# Redesigning a two-helix minibinder against an archaeal phosphopantetheine adenylyltransferase

The target is phosphopantetheine adenylyltransferase from Archaea, possibly a single domain of it.

Target sequence: MQRVCMGGTFDLFHKGHEVLIQTALEVSDQVLIGLTTDERADKGRTGSLITPYGKRKDRLEDWLKSQRVEHRVEIVPLNDDWGPAALGKEFEGIIVSQETEDMALALNQVREEKGIDKLKIIVVPMVQAYDGHRISSSRIRNGEINSEGFRT

Starting binder sequence: NADDDLIQKLLRMQNKLFEAFYEAMAELALDEEKARELLRLRNEAHEEVLPILREVRKNGDNMDEEEAEEIIKEFKKLRDKFLKKLKSL

Modelled complex:
């Protein structure tokens, strides 16, 4: 594919985020990342502990530079469930995890209602921690695991 | 198109392989040393899948049925290698 989109909060950047982005970059030439704003993240109440948008963006950009792929990725703010960029006709696919697959299905319903082609939904396998459960930012924040999924 | 269908098939196969790591991780939760080695193997398996996905992307719509079958065979060889390493833990 030439261009795909994906979205997320990317708080407390971890191996699950790395796998998601690495897979996107191997299936597409260009990737748009919709990075949730602080206002969007706060609606879940756990969002009050979320790293500020600017710092989350900086961490993501630093990792992309370390992989030497920053020129293949555009980062835009995501203010709603379906950022205006995700309705672009230039996108061929959307990269999701099993946890976020339903959001991609709902986006494709909106695209269809607007007469825009459906995105190909690419579901990336979840990355497990030492206990076989998913790596999550809340588990890292609580001190249960580190960013690689080892017990802390 | 055919290349997009192959990508989805490979990702489904990768998901099944990672489910095997999930099951093994759940069984080894009390053995920290083996759990660390298992996580290292999972990371290694992911790194080895990436070039296969890249090869499919680079060939685009020009991939014929024989080429697609050879890529699937390459993935199955990778899968079998890591399943064997997993059992040796």

Every structure, contact and change in binding described here was computed by a model; none was measured in an experiment.

## Q8V

The first variant carried one mutation in helix 1 of the binder, Q8V. It is predicted to weaken binding severely, and the starting design remained the parent. Gln8 had only light contact with the target's Lys120 and Ile121, and with valine the model no longer settled on a reliable binding mode. Valine is smaller and cannot hydrogen bond through its side chain, but so slight a contact does not explain so large a loss.

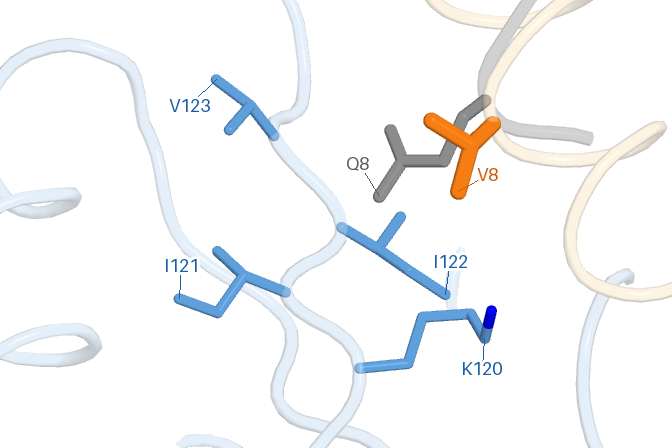
Q8V close-up, with the old side chain in gray, the new one in orange and target residues Lys120, Ile121, Ile122 and Val123 in blue. These views use one predicted model apiece and draw its polar contacts as dashes; the text goes by what most predictions agree on, which may be fewer bonds.

## D4N, A26L and R54D

This variant combined two helix 1 mutations, D4N and A26L, with R54D in helix 2. It underperforms the parent in silico by a wide margin, so the parent was kept. In the parent, binder Asp4 lay against target Lys120, Ala26 sat at the edge of Gly132, and Arg54 formed a salt bridge with Glu26. No dependable placement was predicted for the variant. R54D probably hurt, since it swaps an attractive charge pair for two acids facing each other, but the three mutations cannot be separated.

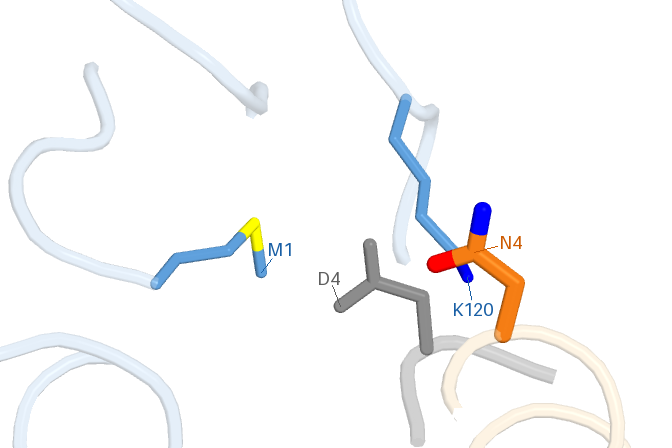
D4N laid onto the parent's pose, with target residues Met1 and Lys120.

## D4E, A26H and R36Y

Here D4E and A26H changed helix 1, while R36Y changed helix 2. Binding is predicted to be far weaker, and the starting design was still the parent. D4E keeps the negative charge near target Lys120, A26H puts a larger side chain near Gly132, and R36Y replaces an arginine that rested on Phe150. The complex was not predicted with any confidence. The old contacts do not show which mutation was responsible.

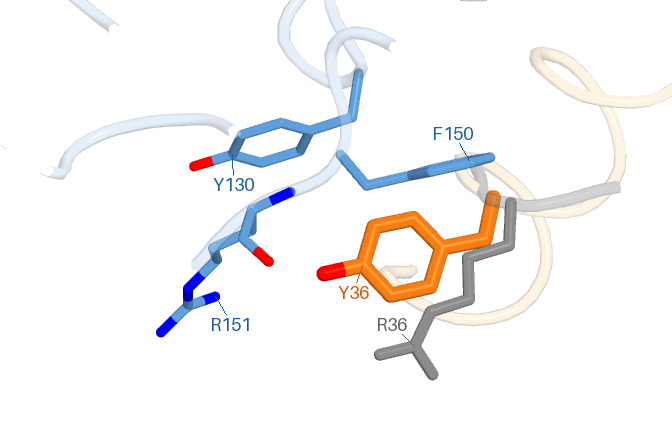
R36Y close-up, with target residues Tyr130, Phe150 and Arg151.

## N43H

A single helix 2 mutation, N43H, came next. In silico it falls far below the parent, which was left unchanged. Asn43 only grazed target Lys15 and Glu148, and the histidine variant had no trustworthy docked arrangement. Histidine is bulkier than asparagine, yet such light contacts leave the size of the drop unexplained.

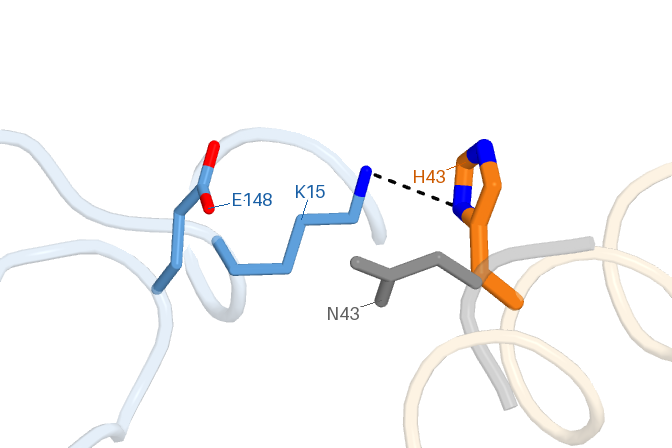
N43H close-up, with target residues Lys15 and Glu148.

## R36H

This variant changed only Arg36 in helix 2, to histidine. R36H is predicted to strengthen binding, a clear improvement, and it became the new parent. Arg36 had lain against target Phe150. His36 kept that contact and added a side-chain hydrogen bond to the backbone of Arg151, while binder Leu11 lost its contact with Ile122 elsewhere. The likely benefit is that histidine offers both an aromatic ring for Phe150 and a polar group for the neighboring backbone.

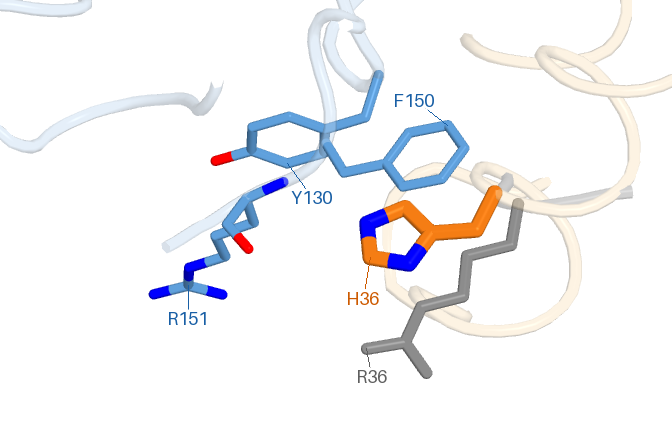
R36H close-up, with target residues Tyr130, Phe150 and Arg151.

## L11Q, L39V and R40K

Built on the R36H parent, this variant joined L11Q in helix 1 to L39V and R40K in helix 2. It is predicted to bind much more weakly, and the parent stood. Leu11 had loose contacts with target Thr23, Ile122, Val123 and Pro125; Leu39 was buried against Ala129, Tyr130, Gly149 and Phe150; Arg40 touched Phe150. The model lost confidence in the whole complex. Trimming Leu39 and placing a polar side chain at 11 both plausibly cost greasy contact, though their shares are unknown.

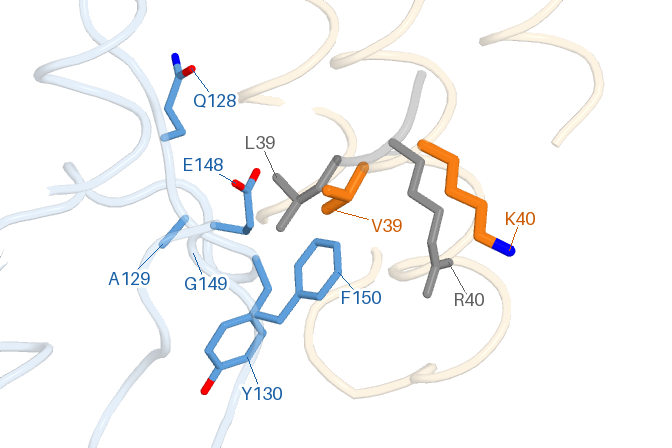
L39V and R40K laid onto the parent's pose, with target residues Gln128, Ala129, Tyr130, Glu148, Gly149 and Phe150.

## D4N, E32M and N43L

D4N in helix 1 was now combined with E32M and N43L in helix 2. The variant underperforms in silico, again by a large margin, and was not carried forward. In the parent, Asp4 made a salt bridge with target Lys120, Glu32 lay against Arg151, and Asn43 contacted Lys15 and hydrogen bonded to Glu148. No convincing bound structure emerged. All three mutations remove charge or polarity near charged target residues, which may explain the loss collectively but not individually.

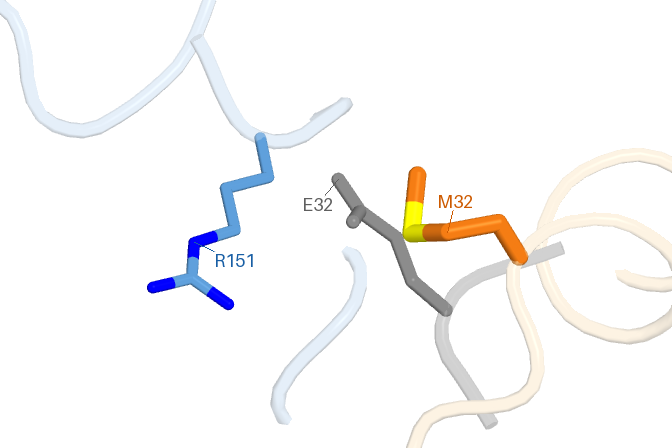
E32M laid onto the parent's pose, with target residue Arg151.

## L11V, R42Y and R54F

This set comprised L11V in helix 1 and R42Y and R54F in helix 2. Predicted binding dropped steeply, leaving the R36H design as parent. Arg42 had hydrogen bonded to the backbone of target Gln128, and Arg54 had paired with Glu26, while Leu11 made only loose contacts. The variant's binding mode could not be predicted reliably. Phenylalanine cannot replace the charge pairing of Arg54, a probable part of the cost, but the other two mutations may also have contributed.

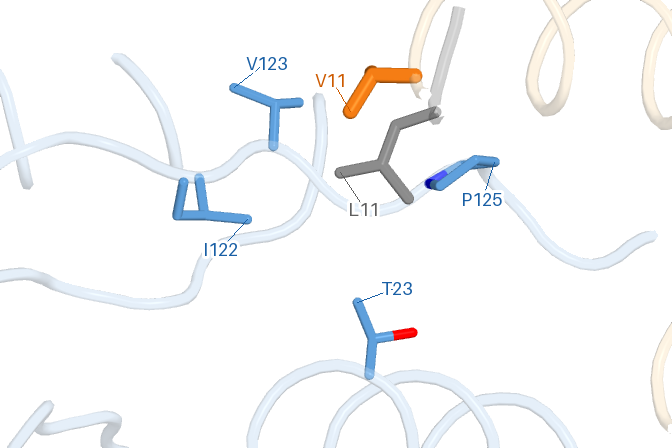
L11V laid onto the parent's pose, with target residues Thr23, Ile122, Val123 and Pro125.

## R42Q

Only Arg42, in the middle of helix 2, was changed here. R42Q is predicted to strengthen binding greatly, and it replaced the parent. Arg42 had one hydrogen bond, to the backbone of target Gln128. Gln42 kept it, added another to the side chain of Gln128, and rested on Val127. Elsewhere, binder Gln8 gained a hydrogen bond to the backbone of Ile121 and Leu11 regained Ile122, although Asp4 now sat near the like-charged Glu92. A neutral amide probably suits this spot because it can bond with Gln128 without bringing a charge next to Val127.

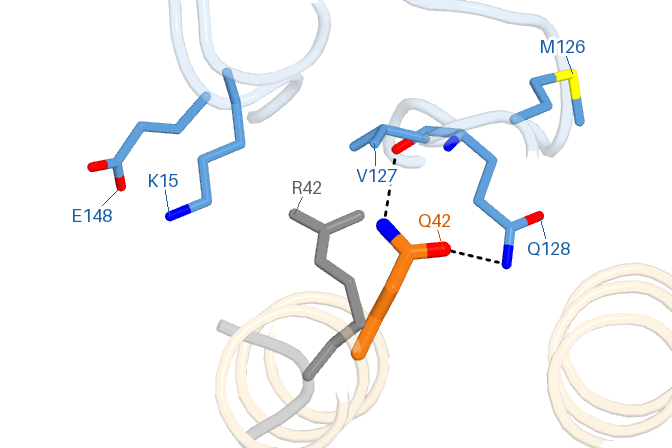
R42Q close-up, with target residues Lys15, Met126, Val127, Gln128 and Glu148.

## M25L

The next variant made one change to the R42Q parent, M25L, toward the end of helix 1. It is predicted to weaken binding greatly, so the parent was retained. Met25 had covered target Gln128 and Tyr130; Leu25 kept Tyr130 and reached Gly132 but lost Gln128. Hydrogen bonds also disappeared elsewhere: those of Gln8 and Asn15 to the backbones of Ile121 and Val123, and that of the Phe21 backbone to Gln128. Both side chains are hydrophobic, so greasiness alone is not enough here; the broader loss of hydrogen bonds probably matters more.

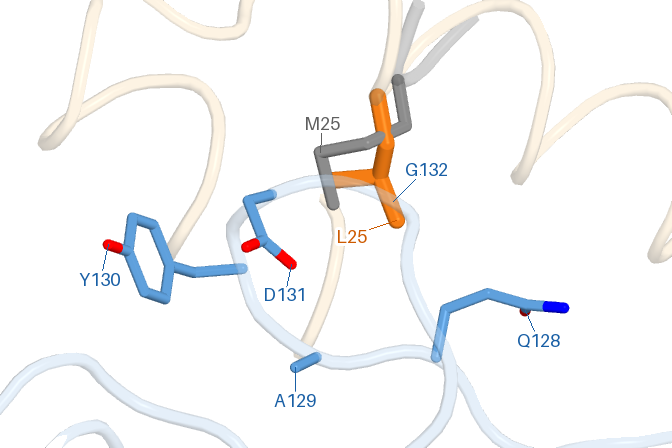
M25L close-up, with target residues Gln128, Ala129, Tyr130, Asp131 and Gly132.

## F21N, M25N and L50N

Three asparagines were introduced, F21N and M25N in helix 1 and L50N in helix 2. The variant is predicted to bind less well, a plain loss though not a collapse, and the parent was kept. Asn25 gained a hydrogen bond to target Gln128 but gave up Tyr130. Position 21 lost its backbone hydrogen bond to Gln128, and Asn50 held Glu26 but no longer Gln22. Some bonds moved elsewhere, with Asn15 now reaching the backbone of Met126. The likely reason is that the new polar contacts did not repay the hydrophobic ones given up.

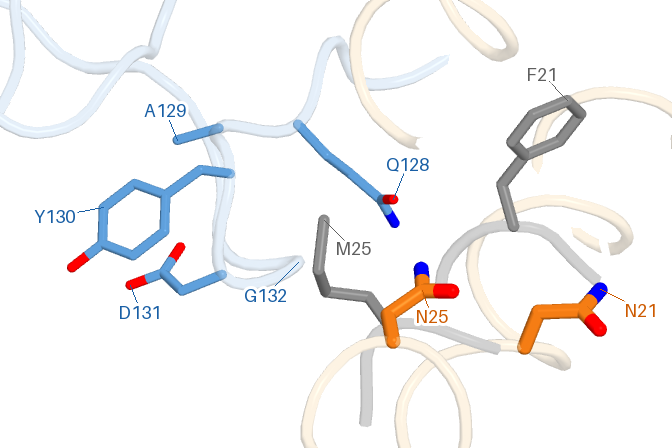
M25N and F21N close-up, with target residues Gln128, Ala129, Tyr130, Asp131 and Gly132.

## N15I, E32W and R40L

N15I altered helix 1, and E32W and R40L altered helix 2. In silico this variant is far inferior to the parent, which did not change. Asn15 had hydrogen bonded to target Gln98 and to the backbone of Val123 while resting on Pro125; Glu32 touched Arg151, and Arg40 skimmed Phe150. The predicted complex was no longer dependable. Isoleucine cannot make Asn15's side-chain hydrogen bonds, a reasonable partial cause, but E32W also removed a negative charge beside Arg151.

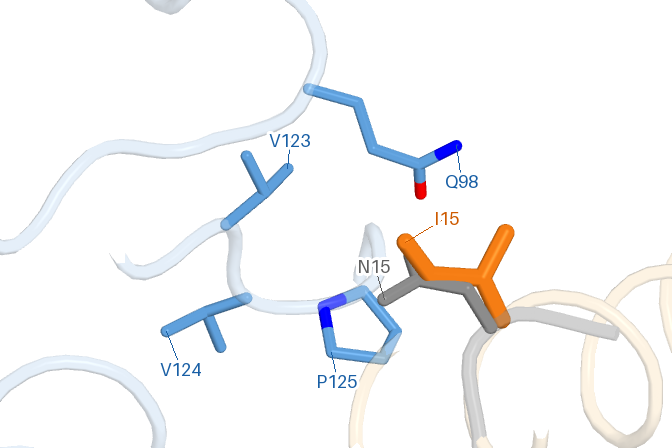
N15I close-up, with target residues Gln98, Val123, Val124 and Pro125.

## Y22L, A35G and R40I

This variant paired Y22L in helix 1 with A35G and R40I in helix 2. Predicted binding is much weaker, and the R42Q design continued as parent. Tyr22 had hydrogen bonded to the backbone of target Met126 and covered Met126 and Gln128. Leu22 kept Gln128 and met Gly132, without the hydrogen bond. Gly35 had less contact with Tyr130 than Ala35, whereas Ile40 rested more firmly on Phe150. Losing tyrosine's hydroxyl and ring probably hurt, but the effect cannot be assigned to Y22L alone.

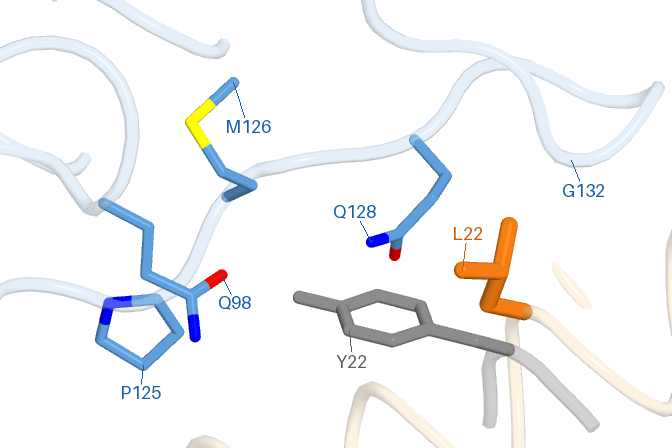
Y22L close-up, with target residues Gln98, Pro125, Met126, Gln128 and Gly132.

## H46F

A lone helix 2 mutation, H46F, was tried next. It is predicted to leave binding essentially unchanged, and the parent was not replaced. His46 had contacted target Val19 and hydrogen bonded to Gln22. Phe46 lost that bond but covered Val19, Pro125 and Val127. This looks like an even trade of polarity for hydrophobic contact.

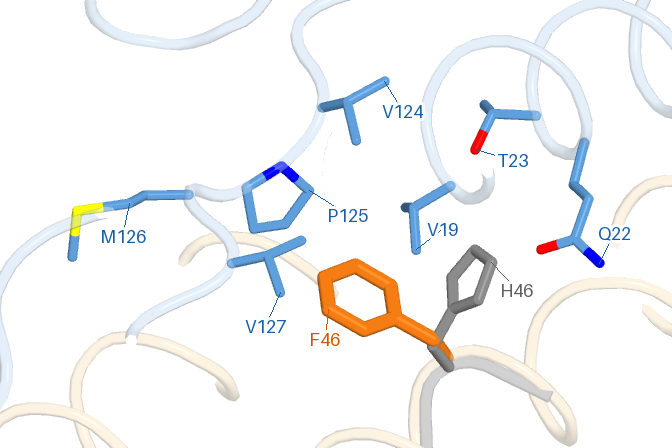
H46F close-up, with target residues Val19, Gln22, Thr23, Val124, Pro125, Met126 and Val127.

## L39D

Leu39, in helix 2, was changed on its own to aspartate. L39D is predicted to weaken binding drastically, and the parent held. Leu39 had been surrounded by target Gln128, Ala129, Tyr130 and Phe150. With aspartate, the model found no firm binding mode. A small charged side chain is probably a poor fit among these largely hydrophobic neighbors.

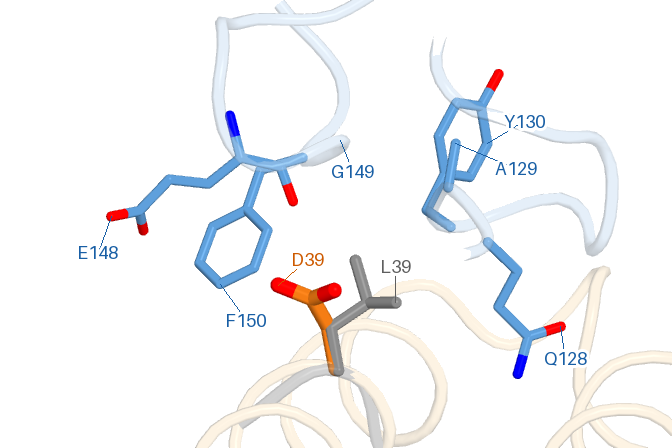
L39D laid onto the parent's pose, with target residues Gln128, Ala129, Tyr130, Glu148, Gly149 and Phe150.

## L11E, Y22F and L39I

L11E and Y22F in helix 1 were joined by L39I in helix 2. The variant greatly underperforms the parent in silico and was set aside. Leu11 had rested on target Ile122, Tyr22 had bonded to the backbone of Met126, and Leu39 had filled the Tyr130 and Phe150 region. Again the pose was unreliable. A charge against Ile122 and the loss of tyrosine's hydroxyl are both plausible costs, and L39I may have added to them.

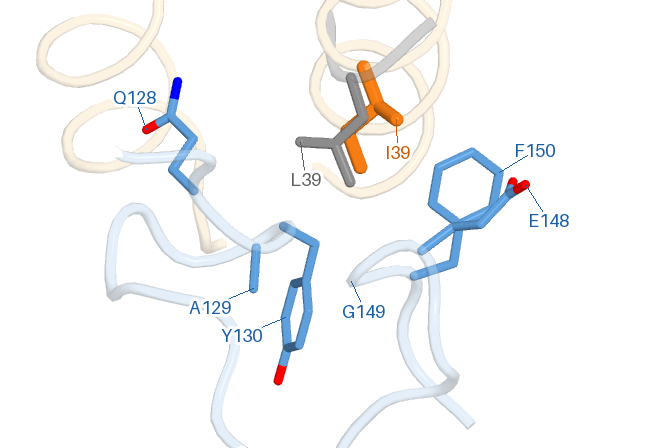
L39I laid onto the parent's pose, with target residues Gln128, Ala129, Tyr130, Glu148, Gly149 and Phe150.

## N43H, on the R42Q parent

The N43H mutation was made again, now beside His36 and Gln42. This time predicted binding is about equal to the parent's, and the parent stayed. Asn43 had contacted target Lys15; His43 also reached Glu148 and Phe150 and hydrogen bonded to the backbone of Glu148. Against that, the Phe21 backbone lost its bond to Gln128 and His46 lost its bond to Gln22. Gains and losses probably canceled, and the different result from the first attempt shows that a mutation's effect can depend on its background.

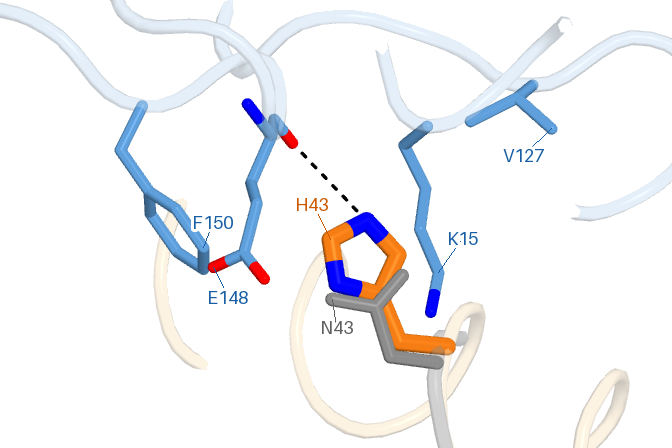
N43H close-up in the later parent, with target residues Lys15, Val127, Glu148 and Phe150.

## Q8M, H46F and L50F

This variant combined Q8M in helix 1 with H46F and L50F in helix 2. It is predicted to strengthen binding, a clear gain, and it became the parent. Met8 exchanged a hydrogen bond to the backbone of target Ile121 for contact with Lys120 and Ile122. Phe46 covered Val19, Pro125 and Val127, and Phe50 kept Gln22 and Glu26 while adding Thr23. Asn15 lost its bond to Gln98, and the Phe21 backbone lost its bond to Gln128. Added hydrophobic contact is the likely benefit. Because H46F alone was neutral, the gain seems to need Q8M, L50F or the combination.

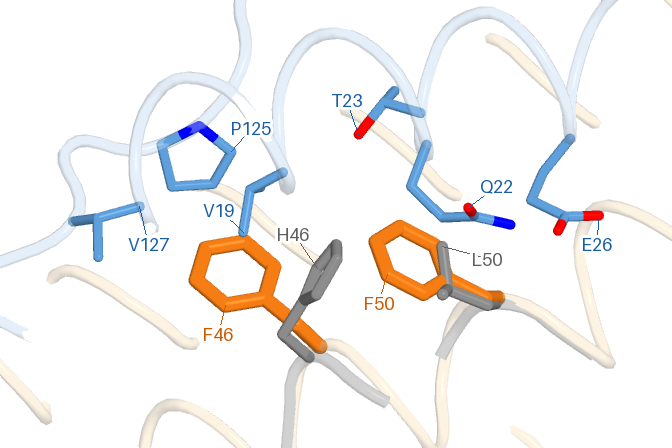
L50F and H46F close-up, with target residues Val19, Gln22, Thr23, Glu26, Pro125 and Val127.

## The final design

The best design by prediction carries R36H, R42Q, Q8M, H46F and L50F, and it is expected to bind far better than the starting sequence.

Final binder sequence: NADDDLIMKLLRMQNKLFEAFYEAMAELALDEEKAHELLRLQNEAFEEVFPILREVRKNGDNMDEEEAEEIIKEFKKLRDKFLKKLKSL

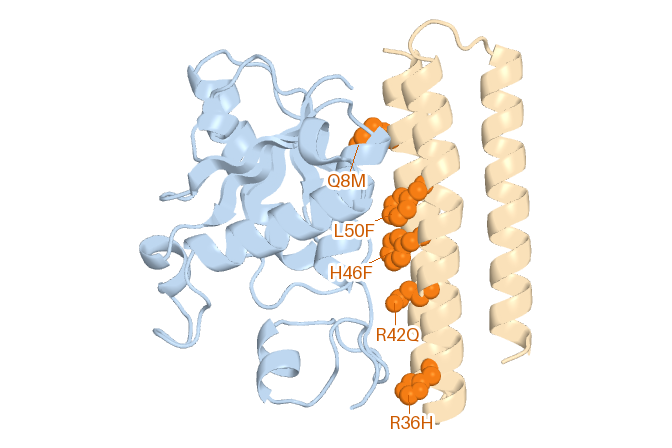
The whole final complex, with the target in pale blue, the binder in pale orange and the side chains that differ from the start as orange spheres.

## What this target wants from a binder

The predictions favor a helix 2 that meets the target's 127–130 loop and Phe150 with well-matched side chains. Position 42 gives the clearest lesson: glutamine, bonding to Gln128 and resting on Val127, was much better than arginine. At 36, histidine was favored over arginine beside Phe150 and Arg151. Position 39 should stay leucine: aspartate failed alone, and valine and isoleucine failed in company.

In helix 1, methionine at 25 is favored over leucine, while asparagine there belonged to a losing group. Leu11, Asn15 and Tyr22 are also best kept, more tentatively, because their replacements were always tested alongside other mutations. Their contacts suggest a hydrophobic residue facing Ile122, an amide near Val123 and a tyrosine near Met126.

Toward the target's Val19, Gln22 and Glu26, large hydrophobic side chains at 46 and 50 are compatible with strong predicted binding, though phenylalanine at 46 did not help by itself. Position 8 accepted methionine in the improved combination but not valine in the starting design, so hydrophobicity alone does not decide it.

Charge deserves care. Keeping Arg54 opposite Glu26 is sensible, as is keeping acidic Glu32 near Arg151, although neither was tested in isolation. Asp4 is less clear-cut, since it can approach both Lys120 and the like-charged Glu92. What the predictions most clearly advise against is a charge in the Leu39 pocket, and assuming that one hydrophobic residue can stand in for another.